# Fitting a minibinder to a DUF192 domain, mutation by mutation

This site on a DUF192 domain-containing protein from Acidobacteriota posed a mixed chemical problem. Aromatic and aliphatic side chains lay alongside charged groups and exposed backbone, so a binder had to cover greasy surface while finding partners for any polar atoms it took out of water.

Target sequence: MKIRVHNRTKDTLVADAADVANTSETRKEGLLKRTGLTPGEGLWITPCEAVHCFFMKFTIDIVFLNKAKQVVKVSPSVKPWRVAGSLRAHSVLELPEGQIQATGTARGDQLEFEKLPA

Starting minibinder, 74 residues: GLSPEERARIILRAYKRAIKRAKDPEEREELMLEAEVVLAVIKEIKEGKFGAAYRFTKEEARELREELLEFLKQ

Folding the sequences together gives this model.
């Protein structure tokens, strides 16, 4: 399943076609098998309040969302061998490094998800 | 160079220092959530299951709370 993610508050496109990790298998896999993220990609992980990047080979941006998909925390440029979490999150959106800044995404912003056809 | 476990333990010790310095209870609890994730990674490394990025709910991380509290006493 793919989703398009729009920042309604800033009127910017956050992800053109992000994958969804909503099973135990897909949440555990995360970005493990990837060598990077290209522009427009992302991974939305639910349920999730914390992630680690210990074995990752590249840096990512992480956006933490509550159940209403409002941004509760942004963690830009999360390098390998780091952890990030939020007590207020219900899900996380992992994005290419720099996407938070490029889209102006900040705490308090409202995101909107669109399910894309299979 | 350092083994994956040694690197993770360095990171865990940094969390111990940050938790002890935190004055805001919510900030401290969030640091504890992250430290519990580091403990989970250390256990996965020791069991030979490492090499995946792991994603956690708060409930999953909290299963390690007693171990974290013991570590903080040291």
């Amino acid at each position: 399943m793919k989703i398009r993610v729009h920042n309604r508050t800033k009127d910017t496109l956050v992800a053109d076609a992000a994958d969804v990790a909503n099973t135990s298998e897909t949440r555990k896999e995360g970005l493990l098998k990837r060598t990077g993220l290209t522009p427009g990609e992302g991974l939305w992980i639910t349920p999730c309040e914390a992630v680690h990047c210990f074995f990752m080979k590249f840096t990512i941006d992480i956006v933490f969302l509550n159940k209403a998909k409002q941004v509760v925390k942004v963690s830009p440029s999360v390098k390998p061998w780091r952890v990030a979490g939020s007590l207020r999150a219900h899900s996380v959106l992992e994005l290419p490094e720099g996407q938070i800044q490029a889209t102006g995404t900040a705490r308090g912003d409202q995101l909107e998800f669109e399910k894309l056809p299979a | 160079g350092l083994s994956p476990e040694e690197r993770a333990r360095i990171i865990l010790r940094a969390y111990k220092r940050a938790i002890k310095r935190a004055k805001d209870p919510e900030e401290r609890e969030e640091l504890m959530l992250e430290a519990e994730v580091v403990l989970a990674v250390i256990k996965e490394i020791k069991e030979g299951k490492f090499g995946a990025a792991y994603r956690f709910t708060k409930e999953e991380a909290r299963e390690l709370r007693e171990e974290l509290l013991e570590f903080l006493k040291q």

The binder's first two helices lay against target F54, F55, W81 and the stretch from V83 to R88. The loop after helix 2 followed target P47 to H52 and led into a third helix. All structures and binding outcomes here were computed, and none was checked by experiment. Each design was made from the best so far, the working design, and compared with it.

## A52E

Swapping in A52E was predicted to leave binding about as good as before. In the binder loop, A52 had rested against target L32, whereas the glutamate only grazed target K28. Binder Y54 picked up L32, perhaps compensating, and binder R55 came near the like charge of target R27. The starting sequence remained the working design.

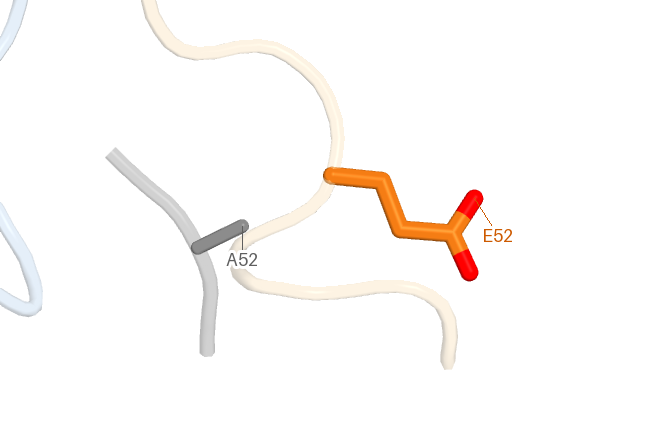
A52E, with the old binder laid onto the new pose, the old side chain gray and the new one orange; target residues, blue in close-ups, are too distant to appear. Each close-up shows one of several predicted models, with close polar atoms joined by dashes; the text follows the consensus of the predictions, so the two can differ.

## E34S

When the binder carried E34S, its predicted affinity fell. From helix 2, E34 had formed a salt bridge with target K73, hydrogen-bonded to the backbone of G85 and touched V83 and A84. Serine kept only V83, probably being too short to reach the polar partners, and it had no charge to offer the lysine. E34 stayed.

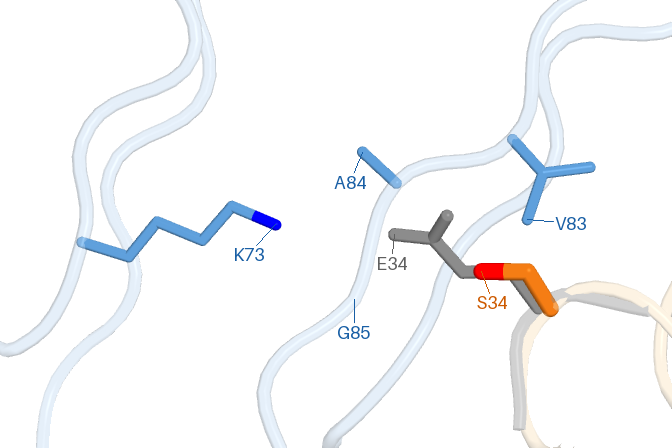
E34S beside target K73, V83, A84 and G85.

## A8W

With A8W in place, the modelled binder engaged the target less well than the working design. A8, in helix 1, had sat against target F54, and tryptophan reached W81 and V83 as well. However, binder I11 and V38 lost target F54, and binder I45 lost target F55. The bulky ring seemed to prop its neighbours off the surface, and it was dropped.

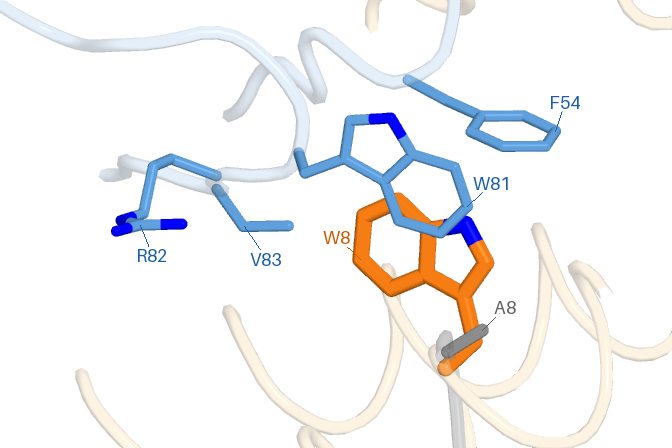
A8W with target F54, W81, R82 and V83.

## V38R

For V38R, the computed verdict was a severely impaired binder. V38, in helix 2, had nestled against target F54. The mutant could not be placed reliably, so its contacts were unknown, but a long, charged side chain plausibly fitted badly in this hydrophobic patch. Valine was retained.

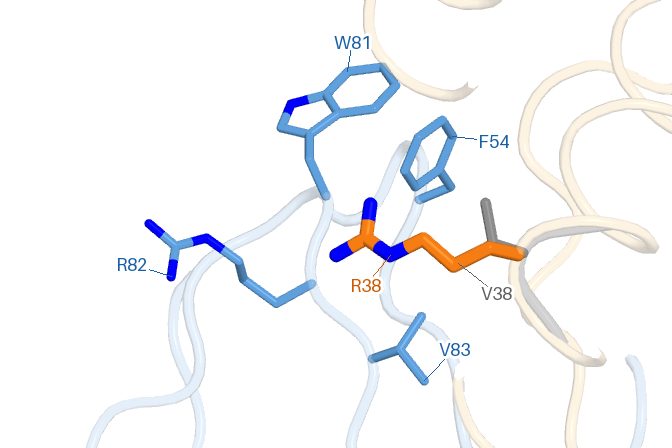
V38R with target F54, W81, R82 and V83.

## I11S

Introducing I11S left an about equally good binder in the prediction. Helix 1 residue I11 had touched target F54 and W81. Serine made no lasting contact, and binder V38 also slipped off F54. The contacts did not explain why those losses cost so little. The working design was unchanged.

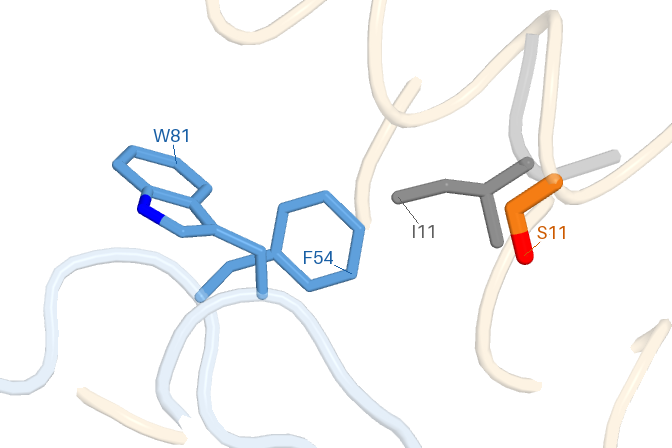
I11S near target F54 and W81.

## E29Q and L33E

Once the binder carried E29Q and L33E, its expected affinity dropped. In helix 2, E29 had leaned on target L87, while L33 covered target A50, G85 and L87. Q29 had no steady partner and E33 kept only L87. Binder E30 also lost its links to target K73 and L87, and gains elsewhere, including a salt bridge from binder E26 to target R107, did not make up the difference.

Putting charge in leucine's nonpolar seat was a plausible cause, but neither mutation was tested alone. Both were discarded.

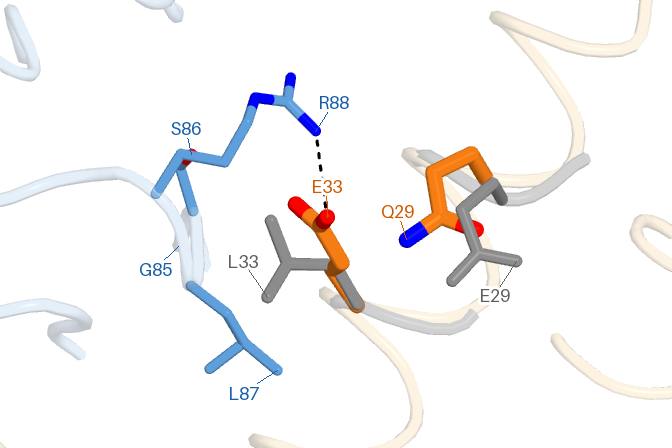
L33E and E29Q with target G85, S86, L87 and R88, the old binder laid onto the new pose.

## E60M

With E60M, the target was predicted to be held about as well as before. Methionine gave up the salt bridge between this helix 3 position and target R27, while binder Y54 gained contact with target L32. Exposed salt bridges often contribute little because water competes for both charges, which may have applied here. The mutation was not kept.

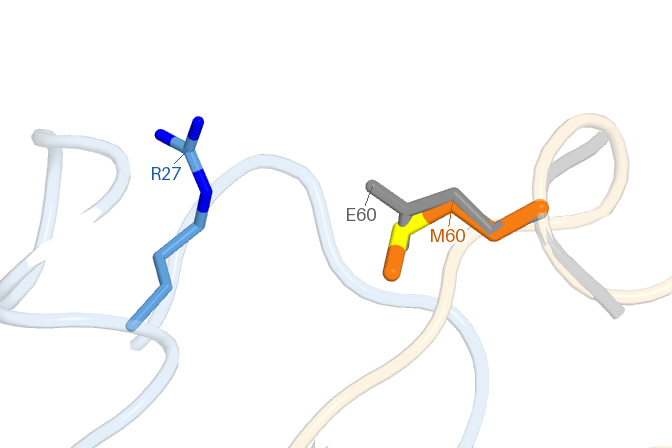
E60M and target R27.

## K58L

The K58L design came out as an equivalent binder by computation. At the start of helix 3, K58 had hydrogen-bonded to target E49 through its backbone, and leucine preserved that bond. It also added packing against target E49 and L87, apparently worth little. The working design kept lysine.

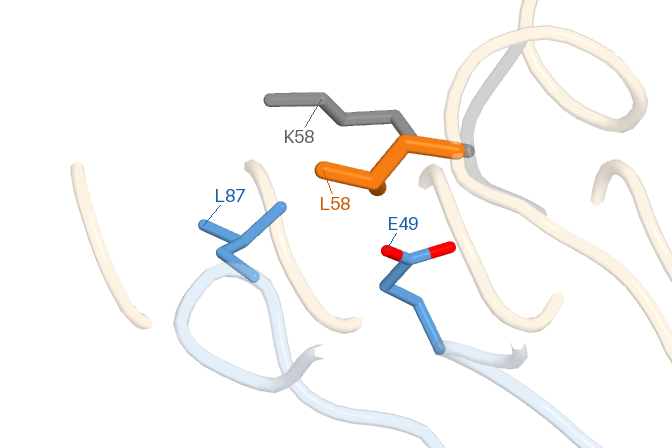
K58L with target E49 and L87.

## F50I

Substituting F50I made the binder neither clearly stronger nor weaker in the model. Both side chains at this loop position lay against target F55, suggesting that the contact did not require an aromatic ring. F50I was not carried forward.

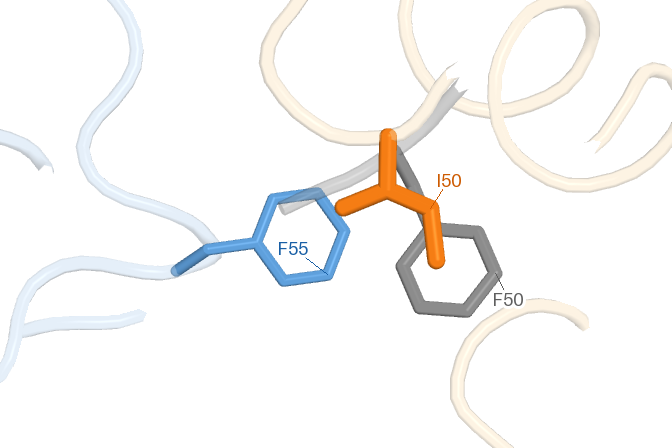
F50I next to target F55.

## I45V and F56I

With the binder carrying I45V and F56I, predicted affinity declined. Binder V45, in helix 2, still met target F55, and loop residue I56 kept the backbone hydrogen bonds to target E49 and A50. The unchanged contacts offered no explanation. Smaller side chains might have loosened the packing, but neither mutation could be singled out, and both were left behind.

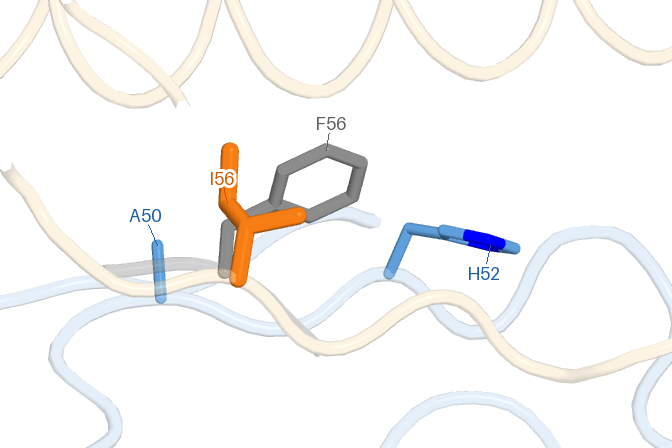
F56I with target A50 and H52.

## R55A

With R55A in place, the target was engaged far better than by the working design, according to the prediction. Loop residue R55 had lain against target R27, I45, C48 and V51, with a hydrogen bond to the H52 backbone and a salt bridge to E94. Alanine kept R27 and C48 and formed a backbone-to-backbone hydrogen bond with R27. Next door, binder Y54 gained a backbone bond to target K28 and contact with target L32 and I45, although binder F50 lost target F55.

Arginine had looked well connected, but its bulk and its charge near target R27 may have kept the loop from settling against the target backbone. R55A entered the working design.

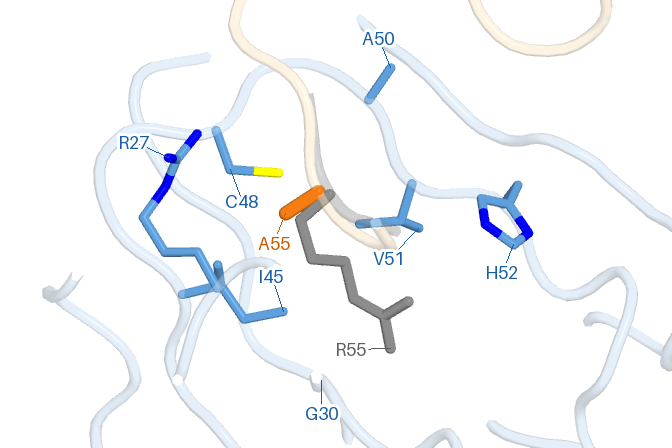
R55A among target R27, G30, I45, C48, A50, V51 and H52.

## Y54Q

The computed verdict on Y54Q was an improved binder. Loop residue Y54 had shared backbone hydrogen bonds with target K28 and H52 and had also bonded to E94. Glutamine preserved these, along with packing on target G30, L32 and V51. It shed the ring's other packing but added hydrogen bonds to the backbone of target L31 and H52. Nearby, binder F50 regained target F55, and binder A55 touched target I45 while losing its backbone bond to R27.

A flexible amide, able to donate and accept hydrogen bonds, probably suited this backbone-lined spot better than a rigid ring. Y54Q was kept alongside R55A.

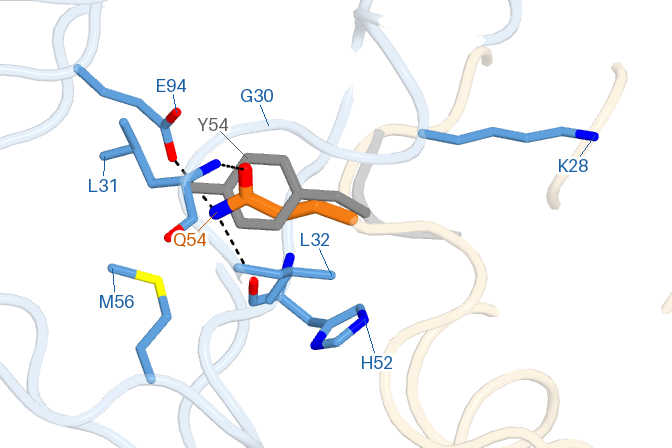
Y54Q among target K28, G30, L31, L32, H52, M56 and E94.

## L33A and F50Y

Swapping in L33A and F50Y gave a weaker predicted binder. L33 had spanned target E49, A50, G85 and L87, whereas alanine scarcely reached L87. Binder Y50 still met target F55, and binder A55 recovered its backbone bond to target R27. Lost leucine packing was the likelier cause, consistent with the design containing L33E, though neither pair isolated position 33. The working design took neither mutation.

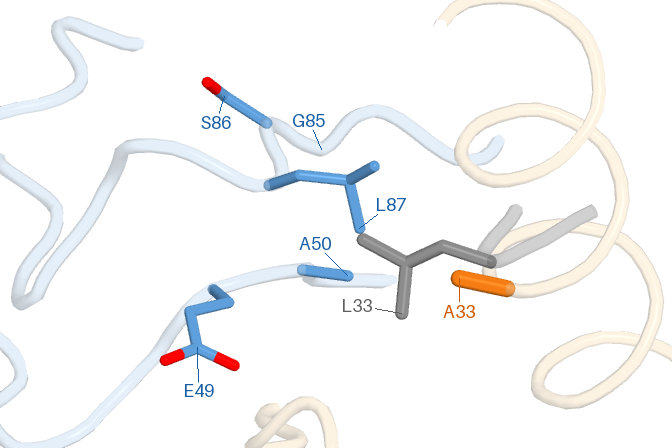
L33A with target E49, A50, G85, S86 and L87.

## F50P and A52E

When the binder carried F50P and A52E, its modelled affinity rose. Proline rested on target F55 as phenylalanine had, and E52 only brushed target K28, just as A52 did by this stage, so the contacts did not account for the gain. Proline may have stiffened the loop, and glutamate may have felt the lysine's charge. A52E alone had been neutral, but before the loop was remodelled, so the credit stayed with the pair. Both joined the working design.

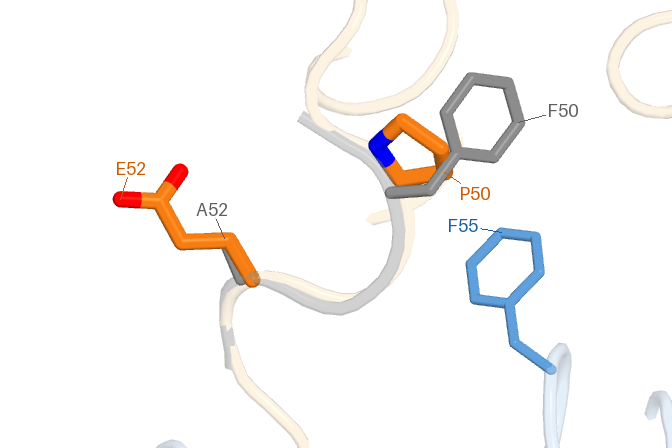
F50P and A52E with target F55.

## E26W

With E26W installed, predicted engagement roughly matched the working design. This helix 2 position exchanged a salt bridge to target R88 for packing against L87 and R88, while binder E30 lost its salt bridge to target K73 and its contact with G85. Gains and losses appeared to cancel, and E26 remained.

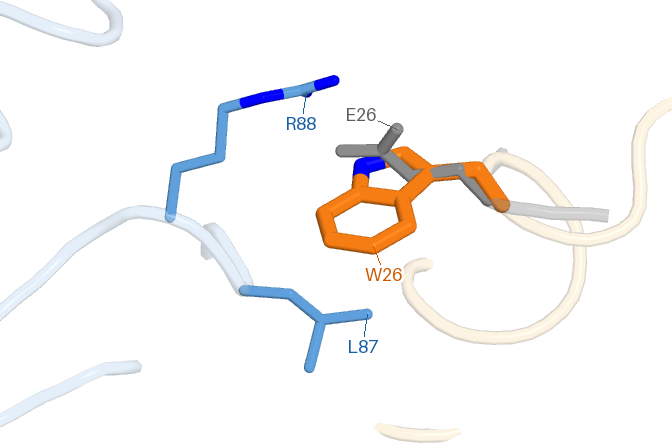
E26W beside target L87 and R88.

## E30D

E30D was computed to give an equivalent binder. In helix 2, E30 had paired with target K73 and lain along G85, S86 and L87. The shorter aspartate lost the salt bridge but kept S86 and the hydrogen bond to the L87 backbone. New packing of binder E26 on target R88 and binder L33 on target S86 may have compensated. It was not adopted.

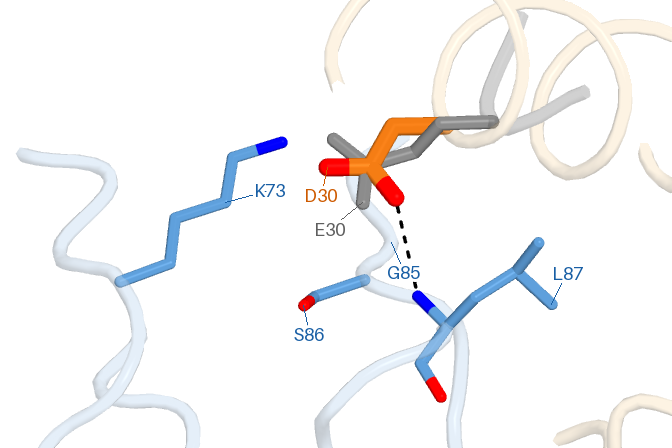
E30D with target K73, G85, S86 and L87.

## E30V and V41Q

Bringing in E30V and V41Q left predicted binding about the same. V30 retained only packing on target L87, which binder L33 no longer touched. Further along helix 2, V41 had contacted target H52, F54 and F55; glutamine lost F55 but added a hydrogen bond to H52. The mutations could each have been neutral or could have offset one another. Neither was kept.

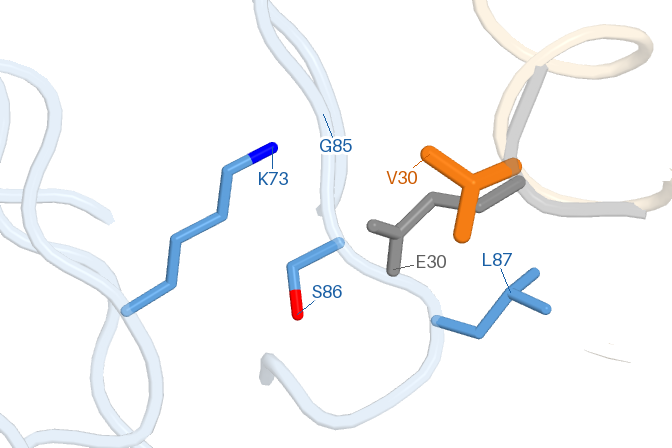
E30V with target K73, G85, S86 and L87.

## The final design and what this target wants

The best design carried F50P, A52E, Y54Q and R55A. It had a confidently modelled interface and was predicted to bind far better than the starting sequence.

Final sequence: GLSPEERARIILRAYKRAIKRAKDPEEREELMLEAEVVLAVIKEIKEGKPGEAQAFTKEEARELREELLEFLKQ

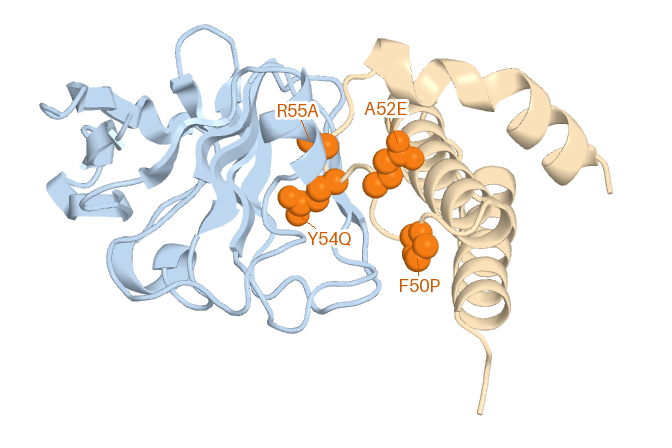
The final complex, with the target pale blue, the binder pale orange and the side chains changed by F50P, A52E, Y54Q and R55A as orange spheres.

The predictions favored a binder loop lying close along the target backbone, with main-chain hydrogen bonds from positions 54 and 56 to target K28, H52, E49 and A50. They preferred small alanine to arginine at 55 and then glutamine at 54, whose amide reached target E94 and the backbone of L31 and H52. Proline at 50 and glutamate at 52 helped as a pair.

On the helices, they favored compact nonpolar residues at binder 8 and 38 against target F54, glutamate at 34 to reach target K73 and G85, and probably leucine at 33. Binder positions 11, 26, 30, 58 and 60 tolerated the replacements tried. The changes they argued against were bulk at 8, arginine at 38, a short neutral residue at 34 and, with the uncertainty of paired mutations, charging or trimming 33 and shrinking 45 and 56 together.